Q: The site on plasmid stabilization protein ParE is largely helical, with greasy side chains set among charged ones. How does a nanobody cover the first kind without stranding the second?

The target is: MRIVWTVCARQKRDQAIEYVAQESLRPAFNQLNEIELQADRLLEHPNMGRPGKIRGTRELVIRHTPFIIGCRVKGDVVQIVRFLHGAQNR

The starting nanobody, numbered sequentially along its chain, is: EVQLVESGGGVVQPGGSLRLSCAASGFTVKYYNLYWYRQAAGIERELIATINHDGFKLYVDSVKGRFTISRDNSENTMYLQMNSLRAEDTGLYYCARSGEENPDHLYWGQGTLVTVSS

Co-folded model of the target and the binder:
Amino acid sequence: MRIVWTVCARQKRDQAIEYVAQESLRPAFNQLNEIELQADRLLEHPNMGRPGKIRGTRELVIRHTPFIIGCRVKGDVVQIVRFLHGAQNR
Amino acid sequence: EVQLVESGGGVVQPGGSLRLSCAASGFTVKYYNLYWYRQAAGIERELIATINHDGFKLYVDSVKGRFTISRDNSENTMYLQMNSLRAEDTGLYYCARSGEENPDHLYWGQGTLVTVSS
């Protein structure tokens, strides 16, 4: 089982991290590390998190960051399909 | 044993270019977040660039647009391309790798000296 980021979700992640980096590189780096480490837990627990707003998806709140990722299992792949700031969760 | 060896430092005039290399052994660069730090005389080391495992790059404002971090997984080597060099870029340049269990504990190279002077 492997993790794949959609183009859109990856772009949203990168934009958010670049915004944090405008103030300080260290917090941006730490938040990116948290996202990657906690997303990797989906390899062992692909159904963790809560039901997502989009049918068939789940949402994982990334601890120690304001971010949420949306994911779904498709065959042997956990696909990250959404990335958003917690204040933007609609 | 984790080892990082920097090379490519030297003396260059303002506006010039240098490419630093960080040859890695004991681990595969593809799977780790990698960093460049620099240290000017009398100042603490500062993080200036990072590249994560999927190729996403971050830079401090003072080098953004002038420096490019990159990685060659086939050569197990990280690079820092430095263009439009300025006197304030003078210092020791270190590459580093994240720790596996504690990402605040870095593995360091020994440094390569960059001198920008007219």

A: At the start, the binder's Phe56 and Leu58 in CDR2 cover nonpolar surface, while its Asn52, His53 and Asp54 meet the target's Glu36 and Arg13. Every structure and binding outcome here comes from computation, not experiment. Each trial is compared with the reference, the best design so far.

Q: Do N33I, H53T and S98P together reduce the binder's affinity?

A: No, they raise predicted affinity, and this becomes the reference. In CDR1, the binder's Ile33 trades a hydrogen bond to target Asn33 for packing against that residue and Leu32. Thr53 preserves histidine's hydrogen bond to target Glu36, and Pro98 in CDR3 grazes target Asn33. Framework Tyr37 loses its bond to target Arg26. No single replacement can take the credit.

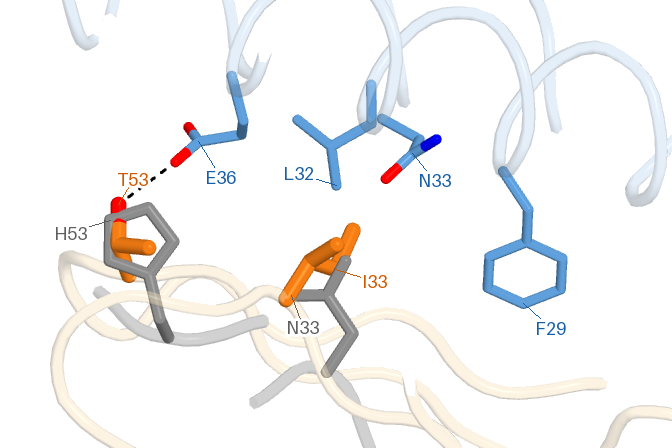
N33I and H53T beside target Phe29, Leu32, Asn33 and Glu36, with old side chains gray, new ones orange and target residues blue. Each close-up shows one of several predicted models, with close polar atoms joined by dashes; the text goes by what most predictions agree on, which may be fewer bonds.

Q: Tell me plainly whether D54S with L58F helps or harms binding.

A: It harms predicted binding greatly, leaving no reliable placement. Binder Asp54 forms a salt bridge with target Arg13, and Leu58 fits against target Ala21, Leu25, Ala28 and Phe29. Lost charge or added bulk could be responsible.

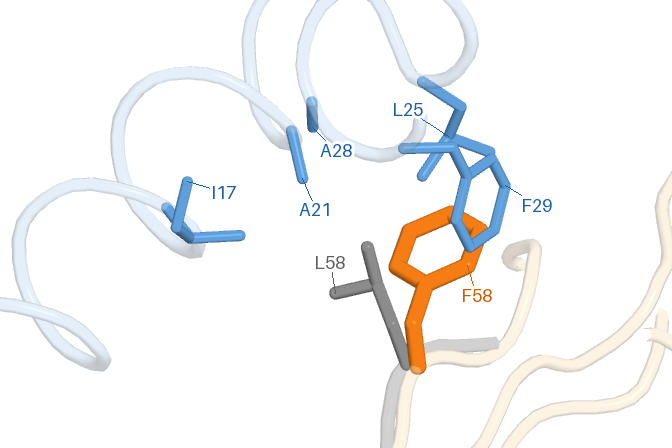
L58F, laid onto the earlier design's pose, with target Ile17, Ala21, Leu25, Ala28 and Phe29.

Q: Is binding diminished in the K30N, T53S variant?

A: No, it is predicted to be enhanced, and both carry forward. Binder position 30 has no steady contact either way. Ser53 keeps the hydrogen bond to target Glu36 and adds one involving the backbone. The binder's Ile33 takes over from Asn52 in packing against that glutamate, and its Asp61 replaces Val60 against target Leu25.

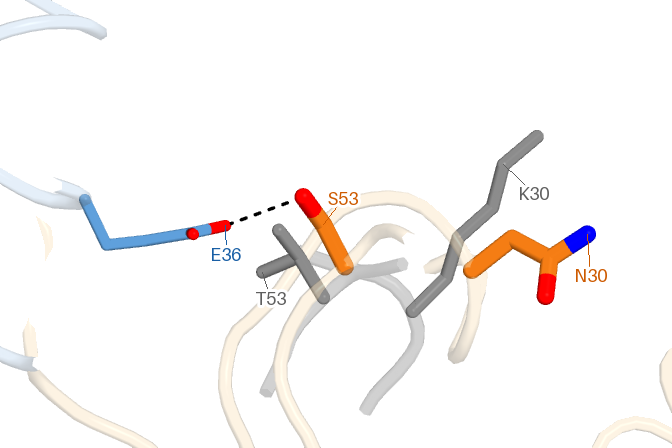
T53S and K30N, with target Glu36.

Q: Assume S53F and F56N are introduced. Is binding predicted to drop?

A: Yes, it is predicted to drop steeply, and the binder's position becomes uncertain. Phenylalanine lacks the hydroxyl that Ser53 offers target Glu36. Asparagine is probably too small and polar to replace the Phe56 ring, which lies across target Asp14, Ile17, Glu18 and Leu32.

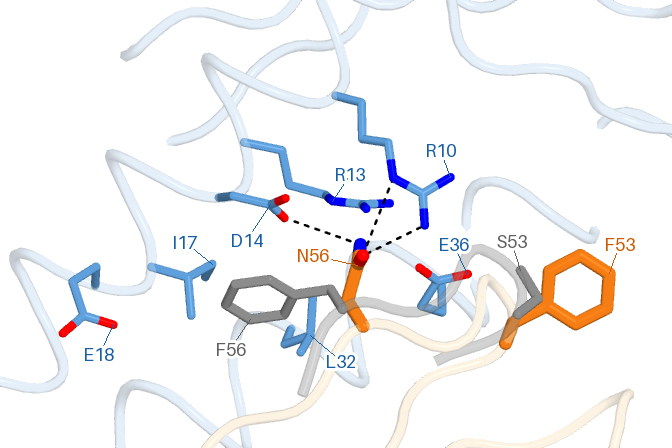
F56N and S53F, with target Arg10, Arg13, Asp14, Ile17, Glu18, Leu32 and Glu36.

Q: Does S53T alone tend to improve or spoil binding?

A: It tends to spoil predicted binding. Thr53 still hydrogen-bonds to target Glu36 and now presses against it, as does binder Asn52, but the backbone bond disappears. This isolates a preference for serine, perhaps because threonine's extra methyl group fits less comfortably.

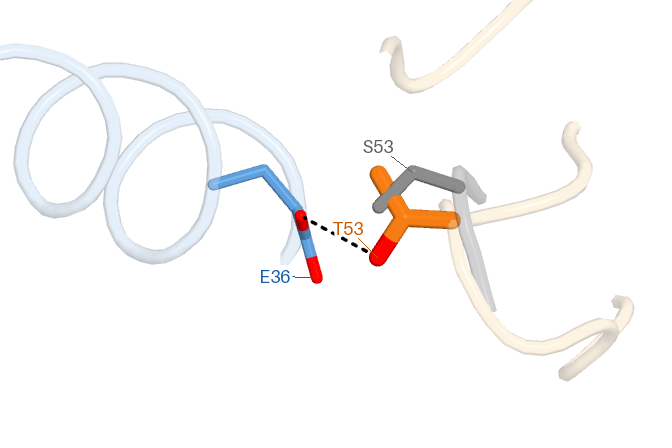
S53T, with target Glu36.

Q: What would you expect Y35L, F56R and L58I to do to binding strength?

A: Probably weaken it severely; no dependable complex is predicted. The binder gives up Tyr35's hydrogen bond to target Asn33, puts a charge where Phe56 covers target Ile17 and Leu32, and changes the branching that meets target Ala28 and Phe29. Any of these could matter.

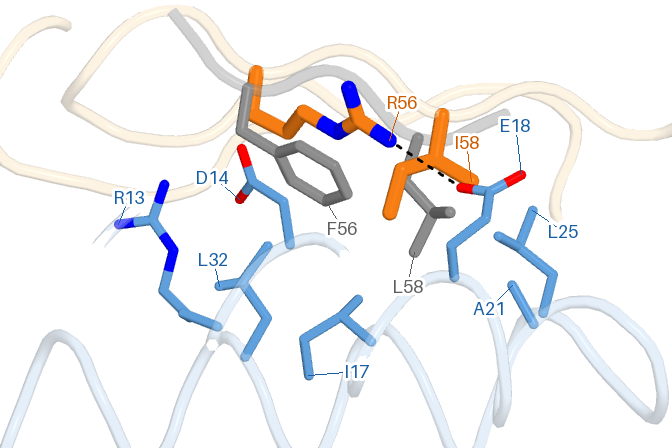
F56R and L58I, with target Arg13, Asp14, Ile17, Glu18, Ala21, Leu25 and Leu32.

Q: Do Y31A and Y35R, both in CDR1, reduce affinity?

A: Yes, computed affinity falls sharply. Ala31 loses tyrosine's contact with target Arg2, and the backbone bond between binder Ser53 and target Glu36 goes too. Arg35 still hydrogen-bonds to target Asn33, so keeping that bond is apparently not enough.

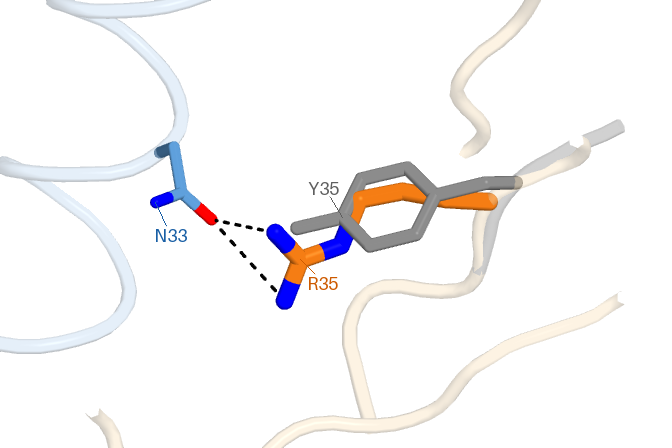
Y35R, with target Asn33.

Q: Does I33R help or harm binding?

A: It harms it badly in the prediction, which settles on no trustworthy arrangement. Binder Ile33 rests on target Leu32 and Glu36. Arginine might seem a partner for that glutamate, but the spot appears to suit a compact nonpolar group better than a long, charged one.

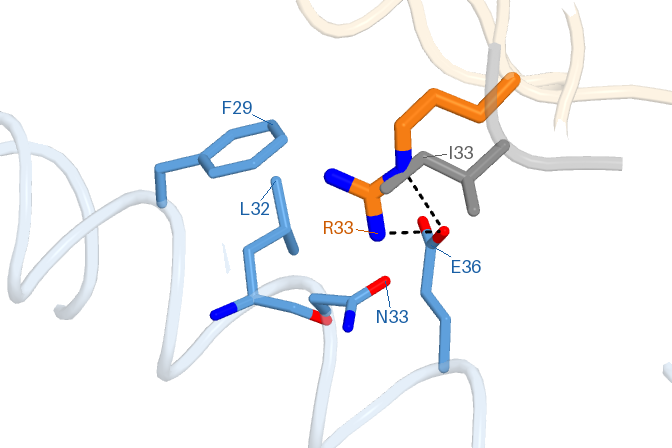
I33R, with target Phe29, Leu32, Asn33 and Glu36.

Q: Is binding diminished in the D104R variant?

A: No, modelled binding is enhanced, and Arg104 joins the reference. Neither side chain at this CDR3 position touches the target steadily, so contacts do not explain the gain. Removing a negative charge near target Glu34 is one possibility.

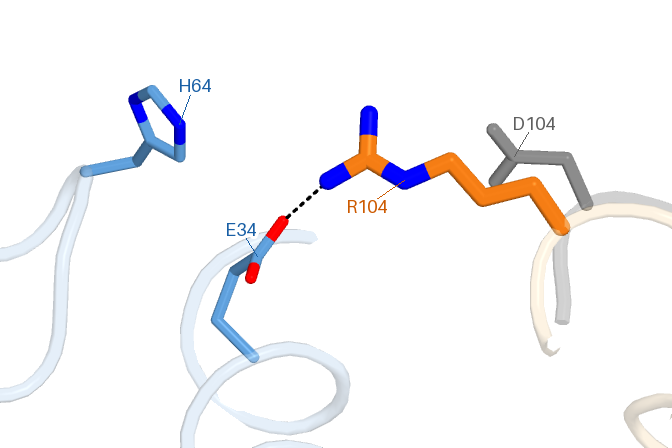
D104R, with target Glu34 and His64.

Q: Suppose F56L and H105Y are introduced. Is binding predicted to drop?

A: Yes, it is predicted to drop a long way. Leu56 still reaches target Asp14, Ile17 and Leu32 but loses Glu18, while binder position 105 makes no lasting contact before or after. The missing ring is the likelier cause, though it is not isolated.

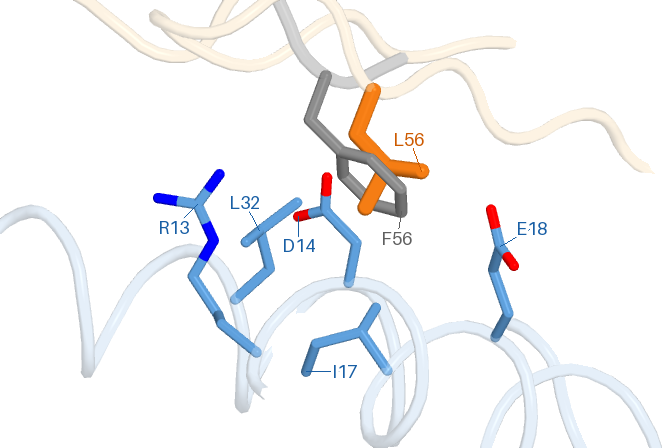
F56L, with target Arg13, Asp14, Ile17, Glu18 and Leu32.

Q: Does pairing S53T with F56L tend to improve or spoil binding?

A: It spoils predicted binding severely, with no convincing docked position. The pair alters both the serine bonded to target Glu36 and the ring over target Ile17 and Leu32. Threonine alone costs less in the earlier trial, suggesting that leucine adds to the damage.

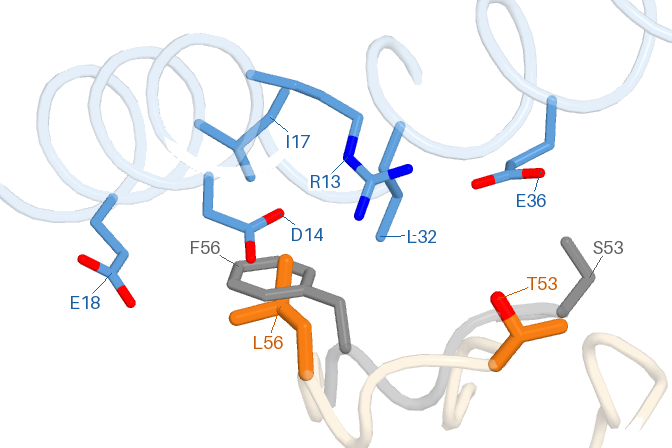
F56L and S53T, with target Arg13, Asp14, Ile17, Glu18, Leu32 and Glu36.

Q: What do you expect from Y31R with S53T, if anything?

A: Weaker predicted binding. In this comparison, binder position 31 has no stable contact with either side chain. Thr53 retains serine's hydrogen bonding to target Glu36, backbone included, and binder Asn52 gains packing there. The contacts do not explain the loss, and they caution against blaming threonine's cost solely on the backbone bond.

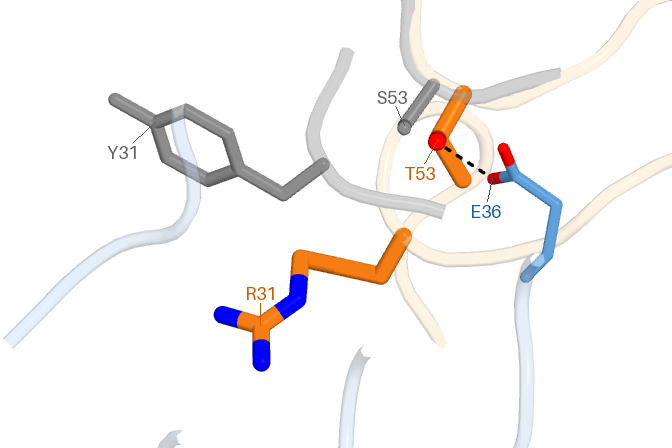
S53T and Y31R, with target Glu36.

Q: Do L34M and F56L reduce affinity?

A: Yes, predicted affinity is much reduced. Binder position 34 stays off the interface, and Leu56 touches the same target residues as phenylalanine, though Ser53 loses its backbone bond with target Glu36. Each variant containing F56L fares far worse, which suggests that a broad, flat ring fills this surface better.

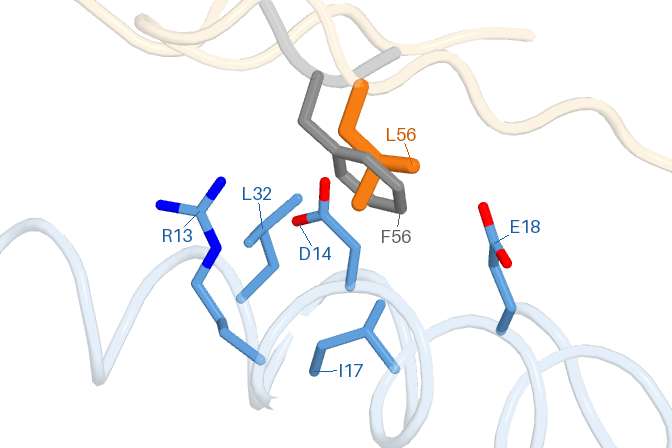
F56L, with target Arg13, Asp14, Ile17, Glu18 and Leu32.

Q: Tell me plainly whether N52I with R104Y helps or harms.

A: It helps predicted binding, and both enter the reference. Ile52 exchanges asparagine's hydrogen bond to target Glu36 for nonpolar contact with target Leu32. Tyr104 engages where arginine does not, hydrogen-bonding to target Glu34 and lying against it and Leu37. Either replacement, or both, could supply the gain.

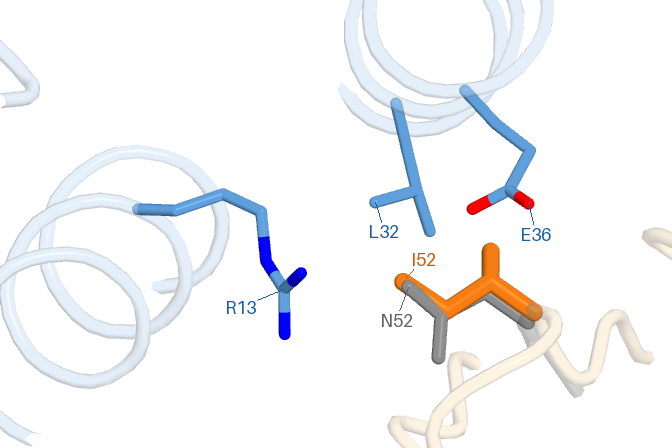
N52I, with target Arg13, Leu32 and Glu36.

Q: Is binding diminished in the T50I, L58M variant?

A: Yes, it is predicted to be diminished. In CDR2, Ile50 meets target Phe29 as threonine does, and Met58 matches leucine's contacts with target Ile17, Ala28, Phe29 and Leu32. Unchanged partners leave the loss unexplained, although shape or methionine's flexibility may play a part.

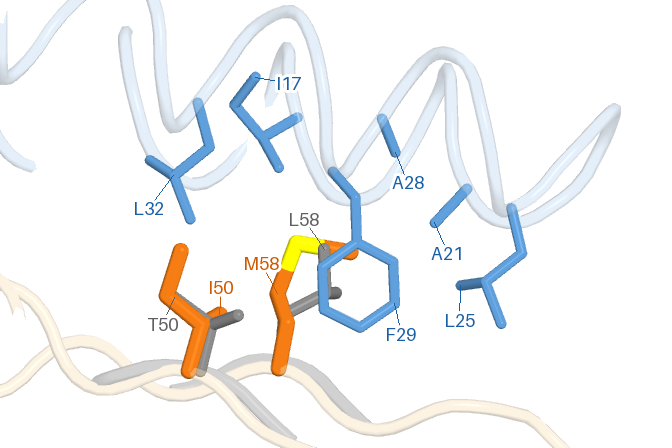
L58M and T50I, with target Ile17, Ala21, Leu25, Ala28, Phe29 and Leu32.

Q: Assume D54G, L58I and Y59R are introduced. Is binding predicted to drop?

A: Yes, a large drop is predicted, with no clear binding mode. Glycine removes Asp54's salt bridges to target Arg10 and Arg13, isoleucine reshapes Leu58's nonpolar contact, and Arg59 puts charge where tyrosine brushes target Leu25 and Phe29. Their effects cannot be separated.

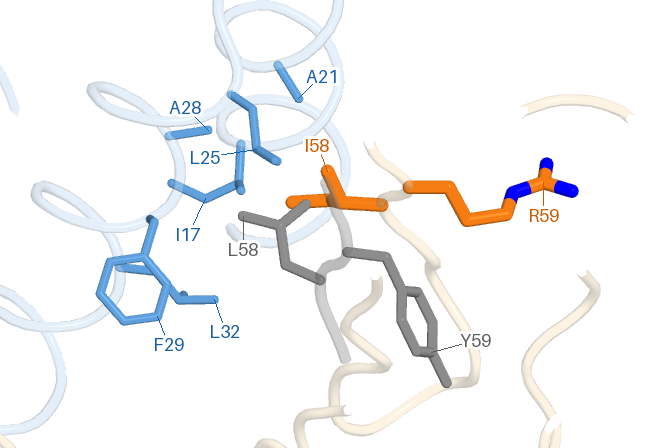
L58I and Y59R, with target Ile17, Ala21, Leu25, Ala28, Phe29 and Leu32.

Q: Which design comes out best overall?

A: The one carrying K30N, N33I, N52I, H53S, S98P and D104Y. It is predicted to bind far better than the start, with a confidently modelled interface.

Its sequence is: EVQLVESGGGVVQPGGSLRLSCAASGFTVNYYILYWYRQAAGIERELIATIISDGFKLYVDSVKGRFTISRDNSENTMYLQMNSLRAEDTGLYYCARPGEENPYHLYWGQGTLVTVSS

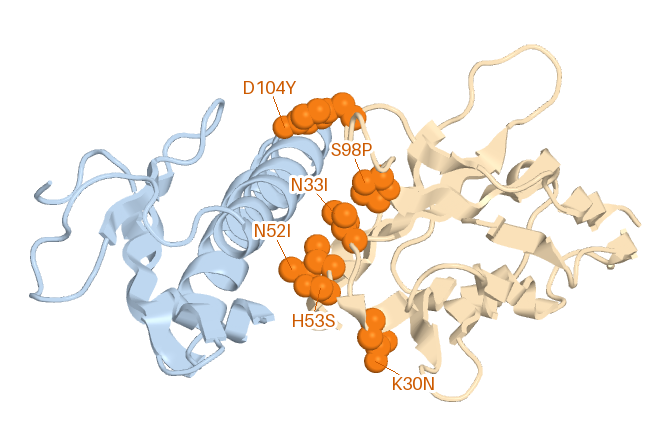
The final complex, with the target pale blue, the binder pale orange and side chains that differ from the start as orange spheres.

Q: What does this target want from a binder?

A: The predictions favor a nonpolar CDR2 center, with aromatic Phe56 and aliphatic Leu58 and Ile52 covering target Ile17, Ala28, Phe29 and Leu32, and compact Ile33 nearby in CDR1. Around it they favor matched polar groups: small Ser53 for target Glu36, acidic Asp54 for target Arg10 and Arg13, Tyr35 for target Asn33, and Tyr104 for target Glu34 and Leu37.

Single replacements argue against arginine at binder position 33, threonine at 53 and aspartate at 104. Losing the binder's ring at 35 or 56, removing its charge at 54 or reshaping Leu58 also looks unfavorable, though that evidence comes only from combined replacements.